Client: The target is the ribonuclease VapC: MATPLVTADTSLIVASLLQWHPLHARAAALLREVRRVPAHALAESFSVLTRLPAQRALRPDLAIRALHGAFPEEPWSLSPAGYQSTLSRLAEAGWGGGRVYDAVIGGTAAEGGARLLSADRRALPTYALVGAAYELVD
The starting design is a 70-residue minibinder: MRMSPEEALREIERLLAGVLGEDEARRIVDRLRSARSAEEIFDRAIEEIRKNKDPFNNAYLVEVLEELRR

Folding the sequences together gives this model.
Amino acid sequence: MATPLVTADTSLIVASLLQWHPLHARAAALLREVRRVPAHALAESFSVLTRLPAQRALRPDLAIRALHGAFPEEPWSLSPAGYQSTLSRLAEAGWGGGRVYDAVIGGTAAEGGARLLSADRRALPTYALVGAAYELVD
Amino acid sequence: MRMSPEEALREIERLLAGVLGEDEARRIVDRLRSARSAEEIFDRAIEEIRKNKDPFNNAYLVEVLEELRR
């Protein structure tokens, strides 16, 4: 039997890198064998890691080292057609704003045929909208 | 110009706080205060991190500490 492809969104990526995060042990265990994540999730993770409050913020050069070390294989990317479809699905649902970033991540996982692990319950409706096979980690 | 022991402790605490949290970073740094030089502080900090149960973060943290030592 083929091994299912698994990937993660920003919420789980960040948890896996921060030992003080409440979900760290779960995220690290689940992502031990995950080597590719959506390209947009890398960008969002970089943003989150460098914007943490005060002494917790990582230097940008250290944040990128952590991300590349954790996920060294070429990221999943969304095709140009996938972007158009994603925006059309959001518009049809009457959704906008920041949901577009979750939709891109979900669309990327769907296009790559990977199960998308997430710790962000609020993103799940958007993942469903774009046809991602998601799983909530709590 | 080489970092003083006090500067090394401060920089290490700052770097570790982001990944390990403030309490754990402080506990590690407190154990390092007995060291006689910044070089020894970095050696012992790396040793502390290698005992950590999270091998993924250990590799990252050790690399960061080696870069900071330079």
Where do they meet?

Consultant: The site includes the target's L17, Q19, W20 and H24, a loop from Q55 to R59, and a helical surface carrying L62, R65, A66 and A70. The binder faces it mainly with helices 1 and 4. Every structure and outcome here is computed, not measured. Each mutant is built on the running best, initially the starting design, and compared with it.

Client: The binder's L15, in helix 1, rests against target L62. Comment on whether L15->W favours or disfavours binding.

Consultant: It is predicted to disfavour binding. The mutant has no reliable placement, so I can only infer that tryptophan is too bulky here.

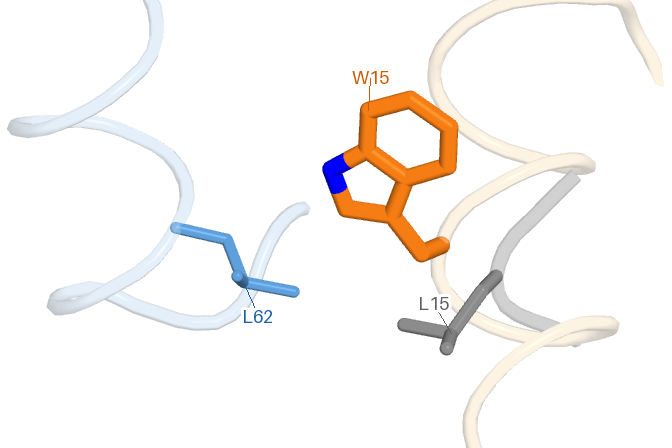
L15->W beside target L62, with the old side chain gray, the new one orange and target residues blue. In every panel, a dashed line is a polar contact in that particular model; the text goes by what most predictions agree on, which may be fewer bonds.

Client: The binder's G18 makes a backbone hydrogen bond to target W20, its D54 meets target Q19 and H24, and its Y60 lies on target L62, R65 and A66. Would G18->I/D54->N/Y60->L tighten or loosen the grip?

Consultant: Loosen it, by prediction. The bound arrangement is uncertain, and none of the three mutations can be blamed alone.

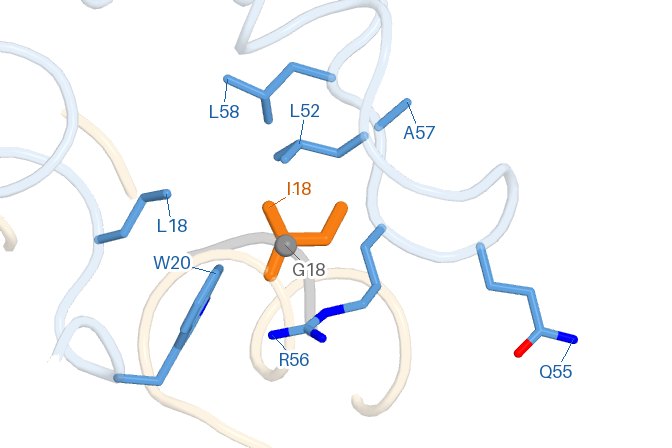
G18->I near target W20, Q55 and L58.

Client: The binder's V19, next to G18, forms a backbone-to-backbone hydrogen bond with target Q19, which binder N57 also touches. True or false: G18->V/V19->N/N57->Y strengthens binding.

Consultant: False; predicted binding gets weaker. No dependable structure emerges, though disturbing the backbone pairing of helix 1 is one possible cause.

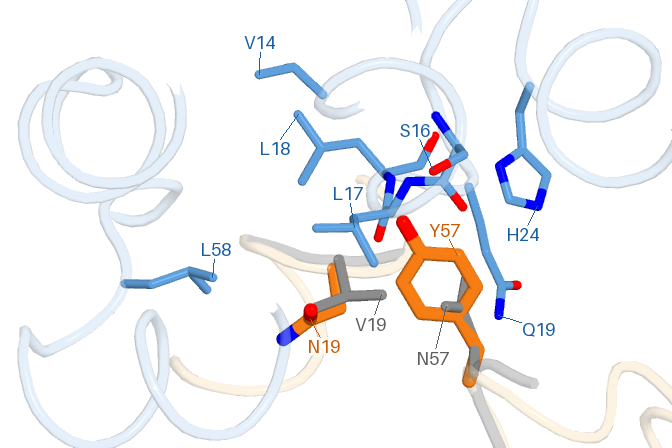
N57->Y and V19->N, overlaid on the earlier design's pose, near target Q19, H24 and L58.

Client: Binder L15 and Y60 both contact target L62. True or false: L15->V/Y60->D makes this a weaker binder.

Consultant: False; its predicted binding barely shifts, and the starting design stays the running best. The pose is unresolved, so contacts cannot explain why losing the aromatic ring is tolerated.

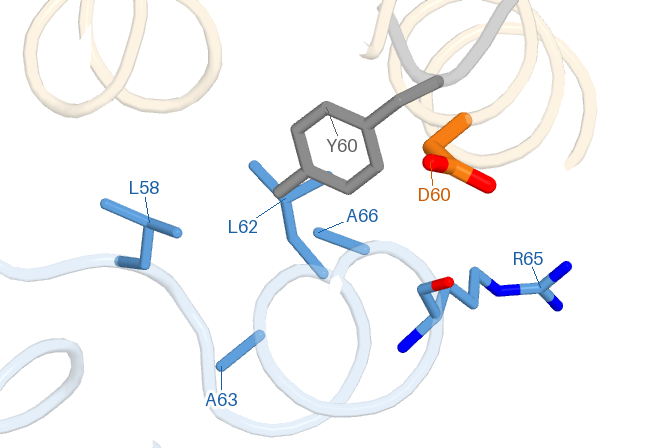
Y60->D beside target L62, R65 and A66.

Client: Take binder G18 alone, with its backbone bond to target W20. Does G18->D favour or disfavour binding?

Consultant: It disfavours binding in the prediction, and the docking is unclear. Glycine may let helix 1 approach the target more closely than a residue with a side chain could.

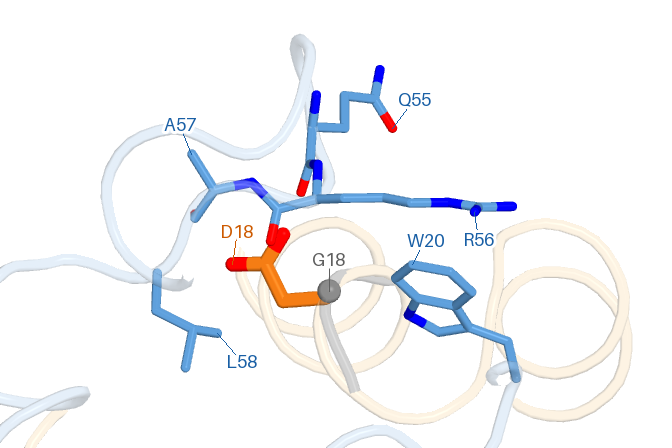
G18->D, overlaid on the earlier design's pose, near target W20, R56 and L58.

Client: In the binder's helix 4, N57 touches target Q19 and E63 forms a salt bridge with target R65. Would N57->Q/E63->A tighten or loosen the grip?

Consultant: It is expected to loosen it. Alanine cannot make that bridge and glutamine is longer than asparagine, but without a trustworthy pose neither explanation is established.

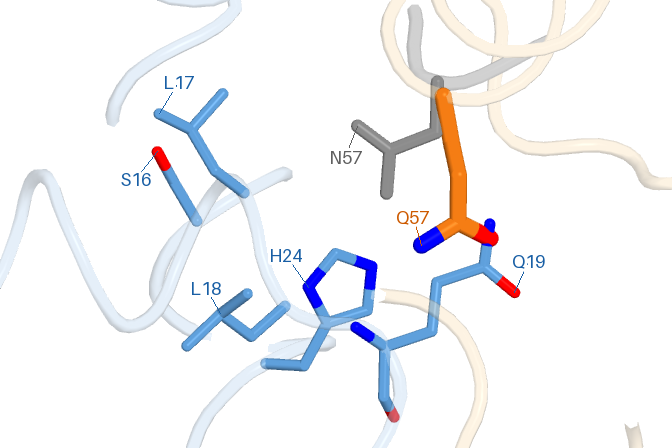
N57->Q, overlaid on the earlier design's pose, near target L17, Q19 and H24.

Client: Binder G18, N57 and E63 meet target W20, Q19 and R65 respectively. True or false: G18->Q/N57->S/E63->D strengthens binding.

Consultant: False; computed binding weakens, with no settled geometry. Losing the glycine again accompanies a decline, although the other mutations may contribute.

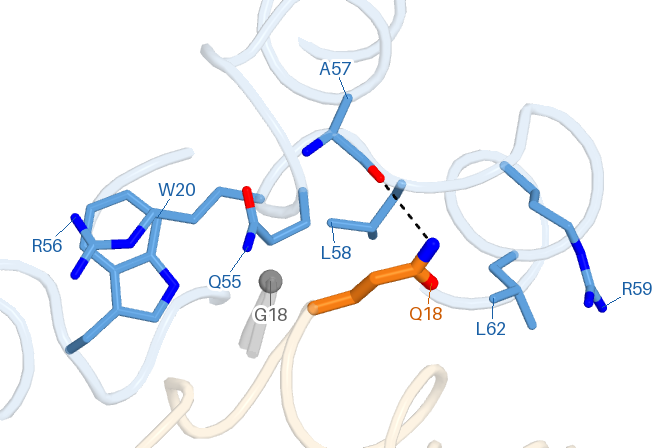
G18->Q near target W20 and the Q55 to R59 loop.

Client: The binder's E22, in helix 2, lies against target R56 and makes a salt bridge with it. True or false: E22->Q weakens binding.

Consultant: False, it becomes a stronger binder by prediction, and this mutant is now the running best. Q22 gives up the bridge and only grazes target Q55. Elsewhere, binder D54 gains packing against target H24, and binder F56 against target L31. Removing the charge may let the binder settle better at the other end of the site.

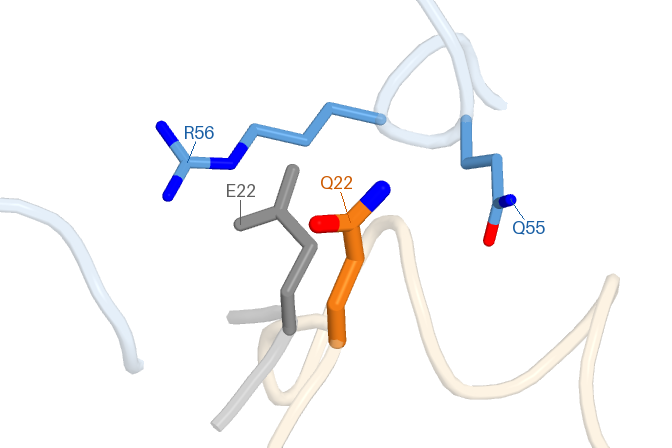
E22->Q beside target Q55 and R56.

Client: Binder N57 now just brushes target S16, L17, Q19 and H24. Binder Y60 hydrogen-bonds to the target's L17 backbone and covers its L62, R65 and A66. Comment on whether N57->I/Y60->L favours or disfavours binding.

Consultant: It favours predicted binding, and both mutations carry forward. I57 sits against target Q19, while L60 keeps the tyrosine's packing partners without the hydrogen bond. Binder F56 leaves target L31 and gains target A66 and G69, while binder L15 and D54 lose their packing on target L62 and H24 respectively. The two aliphatic side chains may seat helix 4 better, but neither earns separate credit.

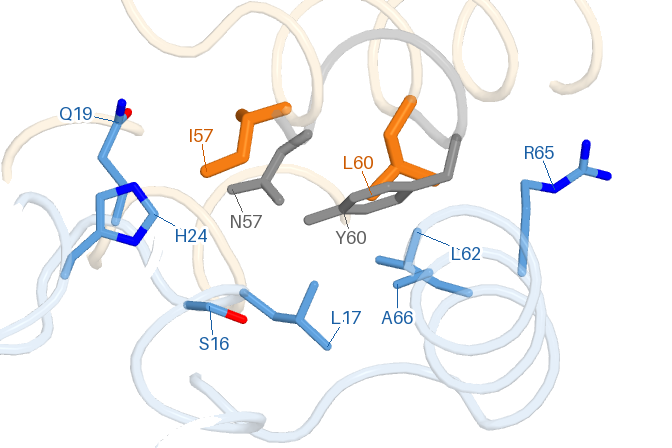
Y60->L and N57->I with target Q19, L62, R65 and A66.

Client: Binder L15 now skims target L62, binder K53 has no steady partner, and binder L60 rests on target L62, R65 and A66. Would L15->Q/K53->Y/L60->Y tighten or loosen the grip?

Consultant: Loosen it greatly, the prediction says, with no credible pose. A polar residue at 15 or the returning tyrosine might fit poorly, but the effects cannot be separated.

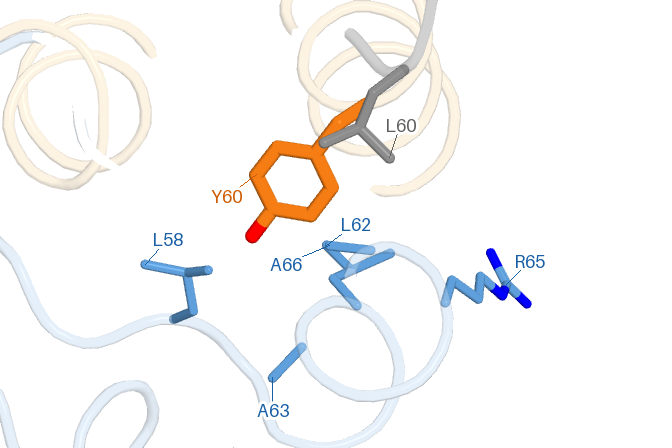
L60->Y beside target L62, R65 and A66.

Client: Binder Q22 lightly touches target A54, Q55 and R56, and the binder's loop residue D54 hydrogen-bonds to target H24. True or false: Q22->E/D54->P strengthens binding.

Consultant: False; modelled binding gets far weaker. E22 regains its bridge to target R56, but P54 has no lasting contact. Binder N52 loses its hydrogen bond to target Q19, and binder E67 comes near the like-charged target D61. Proline may distort the loop, and the mutant also undoes the helpful E22->Q.

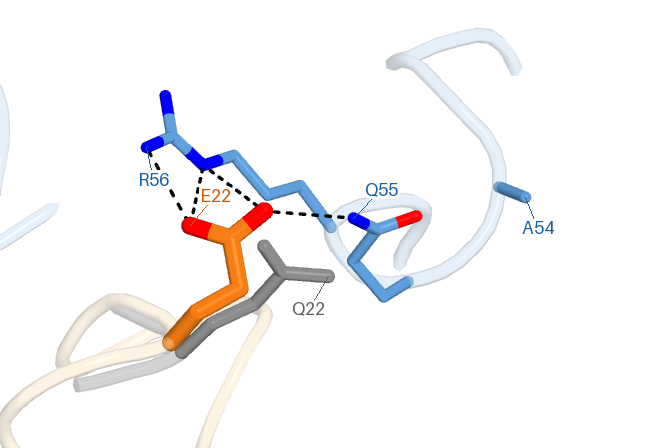
Q22->E beside target A54, Q55 and R56.

Client: Binder L20 and I57 both lean on target Q19, while binder L15 grazes target L62. True or false: L15->P/L20->I/I57->Y makes a weaker binder.

Consultant: True, it is predicted to become much weaker. Its placement is unreliable. Proline could break helix 1, and tyrosine could crowd target Q19.

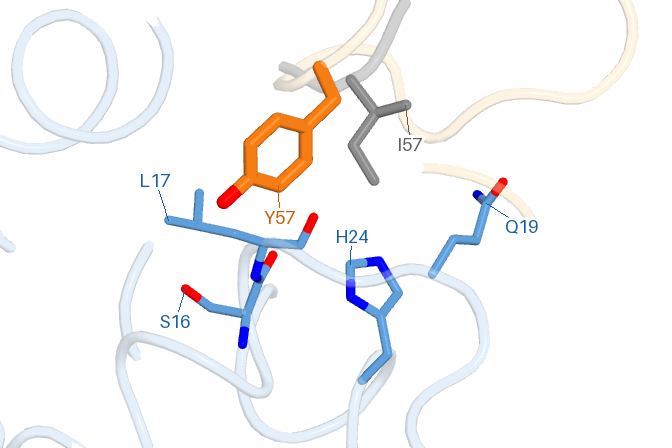
I57->Y, overlaid on the earlier design's pose, near target L17, Q19 and H24.

Client: Binder D54 bonds to target H24, and binder F56 nestles among target L17, A66, G69 and A70. Does D54->I/F56->K favour or disfavour binding?

Consultant: It strongly disfavours predicted binding. No clear complex emerges, but isoleucine lacks the aspartate's hydrogen-bonding group, and lysine would bring a charge to a nonpolar patch. Either could hurt.

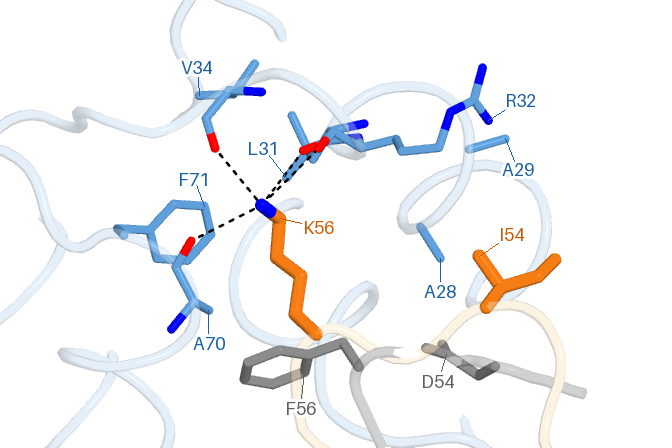
F56->K and D54->I near target A28, L31 and A70.

Client: Binder A17 brushes target W20, Q55 and R56. Binder V19 and N52 hydrogen-bond to target Q19, and V19 also presses on target L58. Would A17->I/V19->T/N52->I tighten or loosen the grip?

Consultant: Loosen it sharply, as modelled, leaving the new contacts uncertain. Losing the N52 amide or putting a hydroxyl beside target L58 may be costly.

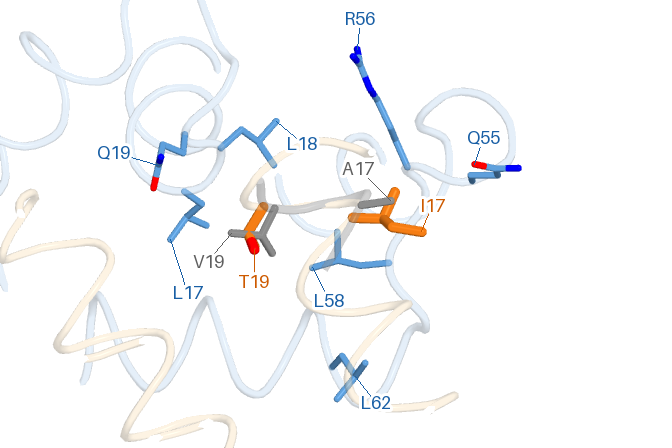
V19->T and A17->I near target Q19, Q55, R56 and L58.

Client: Binder L15 skims target L62, binder D54 holds target H24, and binder F56 covers the patch around target A66. True or false: L15->W/D54->N/F56->L strengthens binding.

Consultant: False; expected binding falls a long way, and the pose is doubtful. L15->W is already unfavourable alone in the starting design, so this does not isolate the value of D54 or F56.

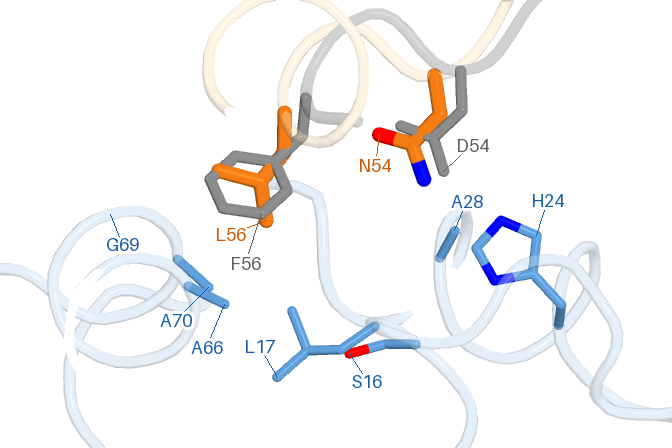
F56->L and D54->N near target L17, H24, A66 and A70.

Client: Binder R14 has no stable contact, binder G21 grazes target W20, and binder I57 meets target Q19. True or false: R14->P/G21->A/I57->A weakens binding.

Consultant: True, it becomes far weaker in the prediction. Lacking a dependable structure, I can only suggest that proline disrupts helix 1 or that alanine at 57 leaves a gap.

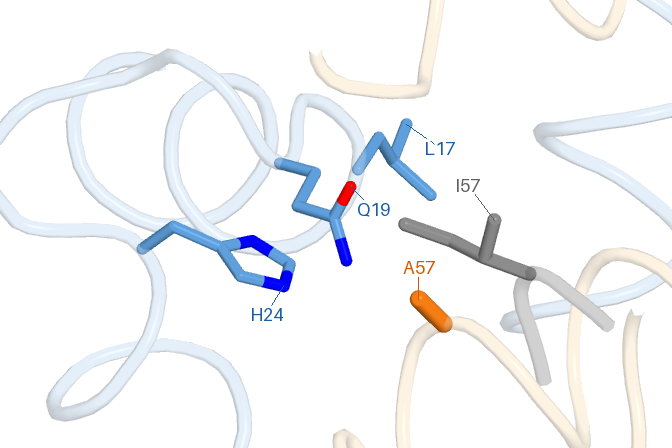
I57->A beside target L17, Q19 and H24.

Client: Binder V19 engages target Q19 and L58, and binder F56 lies on target L17, A66, G69 and A70. Comment on whether V19->S/F56->W favours or disfavours binding.

Consultant: It heavily disfavours computed binding, with no well-defined docking. Serine offers less nonpolar surface, and tryptophan may overfill its patch.

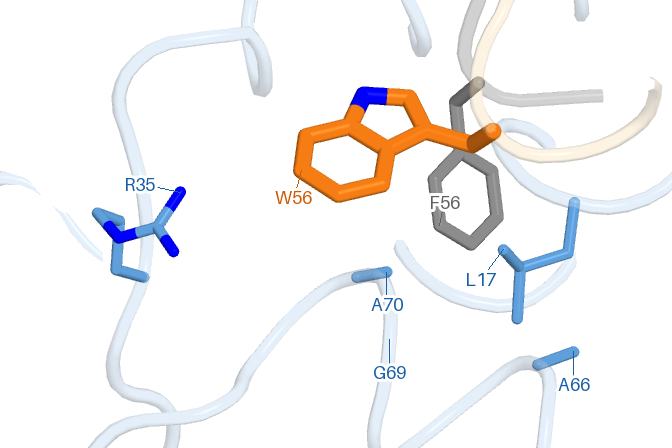
F56->W beside target L17, A66, G69 and A70.

Client: Binder A17 only just reaches target W20, Q55 and R56. Would A17->M tighten or loosen the grip?

Consultant: Loosen it considerably, by prediction. M17 still only brushes those residues. Binder E11 gains a salt bridge to target R59, binder R14 bonds to the backbone of target A57, and binder F56 meets target S16. However, F56 leaves target A66 and G69, and binder L60 leaves target L62. Helix 1 seems to gain at the expense of helix 4.

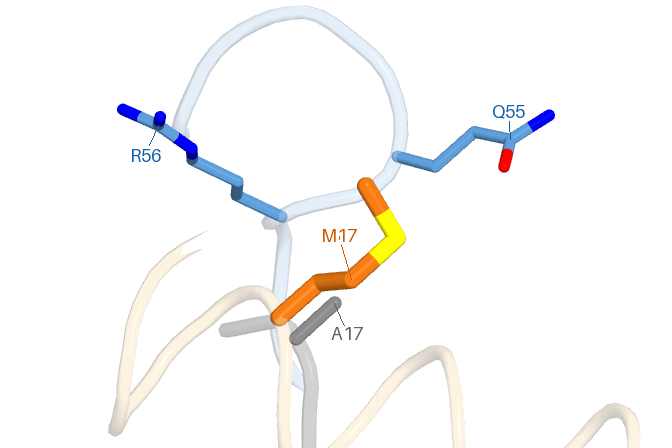
A17->M beside target Q55 and R56.

Client: Binder L15 grazes target L62, binder A17 grazes target W20, Q55 and R56, and binder V64, in helix 4, rests on target R65. True or false: L15->V/A17->M/V64->Y strengthens binding.

Consultant: True, predicted binding improves greatly, and this becomes the running best. Y64 hydrogen-bonds to target D61 and lies across target D61, L62 and R65. M17 now settles against target Q55 and R56, while V15 lightly touches target R59 and L62. Target R59 gains a salt bridge from binder E11 and packing from binder R14, though binder E63 loses its bridge to target R65. Since A17->M alone is harmful, the other two mutations probably change how it fits or outweigh its cost. Their shares are unknown.

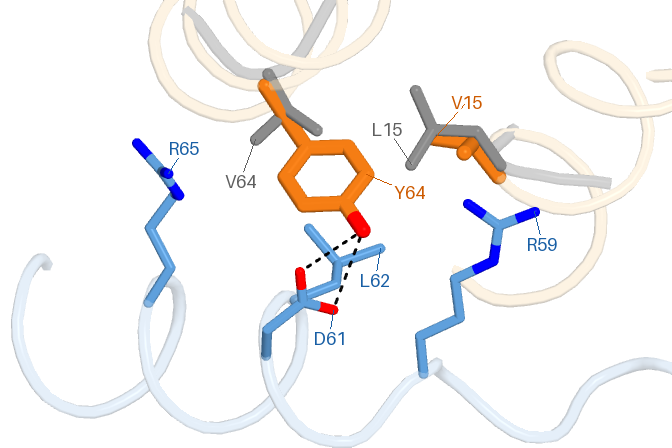
V64->Y and L15->V with target R59, D61, L62 and R65.

Client: Which design is best overall?

Consultant: The one carrying L15->V/A17->M/E22->Q/N57->I/Y60->L/V64->Y, which has a confidently modelled interface and is predicted to bind far better than the start: MRMSPEEALREIERVLMGVLGQDEARRIVDRLRSARSAEEIFDRAIEEIRKNKDPFINALLVEYLEELRR

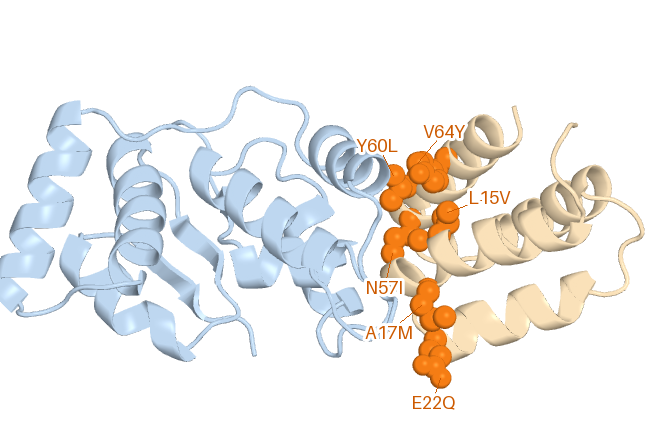
The whole final complex, with the target pale blue, the binder pale orange and side chains that differ from the start as orange spheres.

Client: What does this target want from a binder?

Consultant: The predictions favour a largely nonpolar face on binder helix 4: phenylalanine at 56 on target L17, A66, G69 and A70, aliphatic residues at 57 and 60, and tyrosine at 64 reaching target D61. In the preceding loop, they favour keeping polar N52 and D54 to hydrogen-bond with target Q19 and H24.

On binder helix 1, they favour G18 and V19 for backbone bonds to target W20 and Q19, with L20 also against Q19 and acidic E11 paired with target R59. Methionine at 17 is favoured only alongside V15 and Y64. Many of these preferences rest on combined mutations, so they are best read as a set.

The predictions argue against replacing binder G18 or putting tryptophan at 15 and, less directly, against prolines in helix 1 or at 54, polar residues at 19, and substitutes for F56. Salt bridges need not all be kept: neutral glutamine is preferred at binder position 22, and the best design does without the original bridges to target R56 and R65.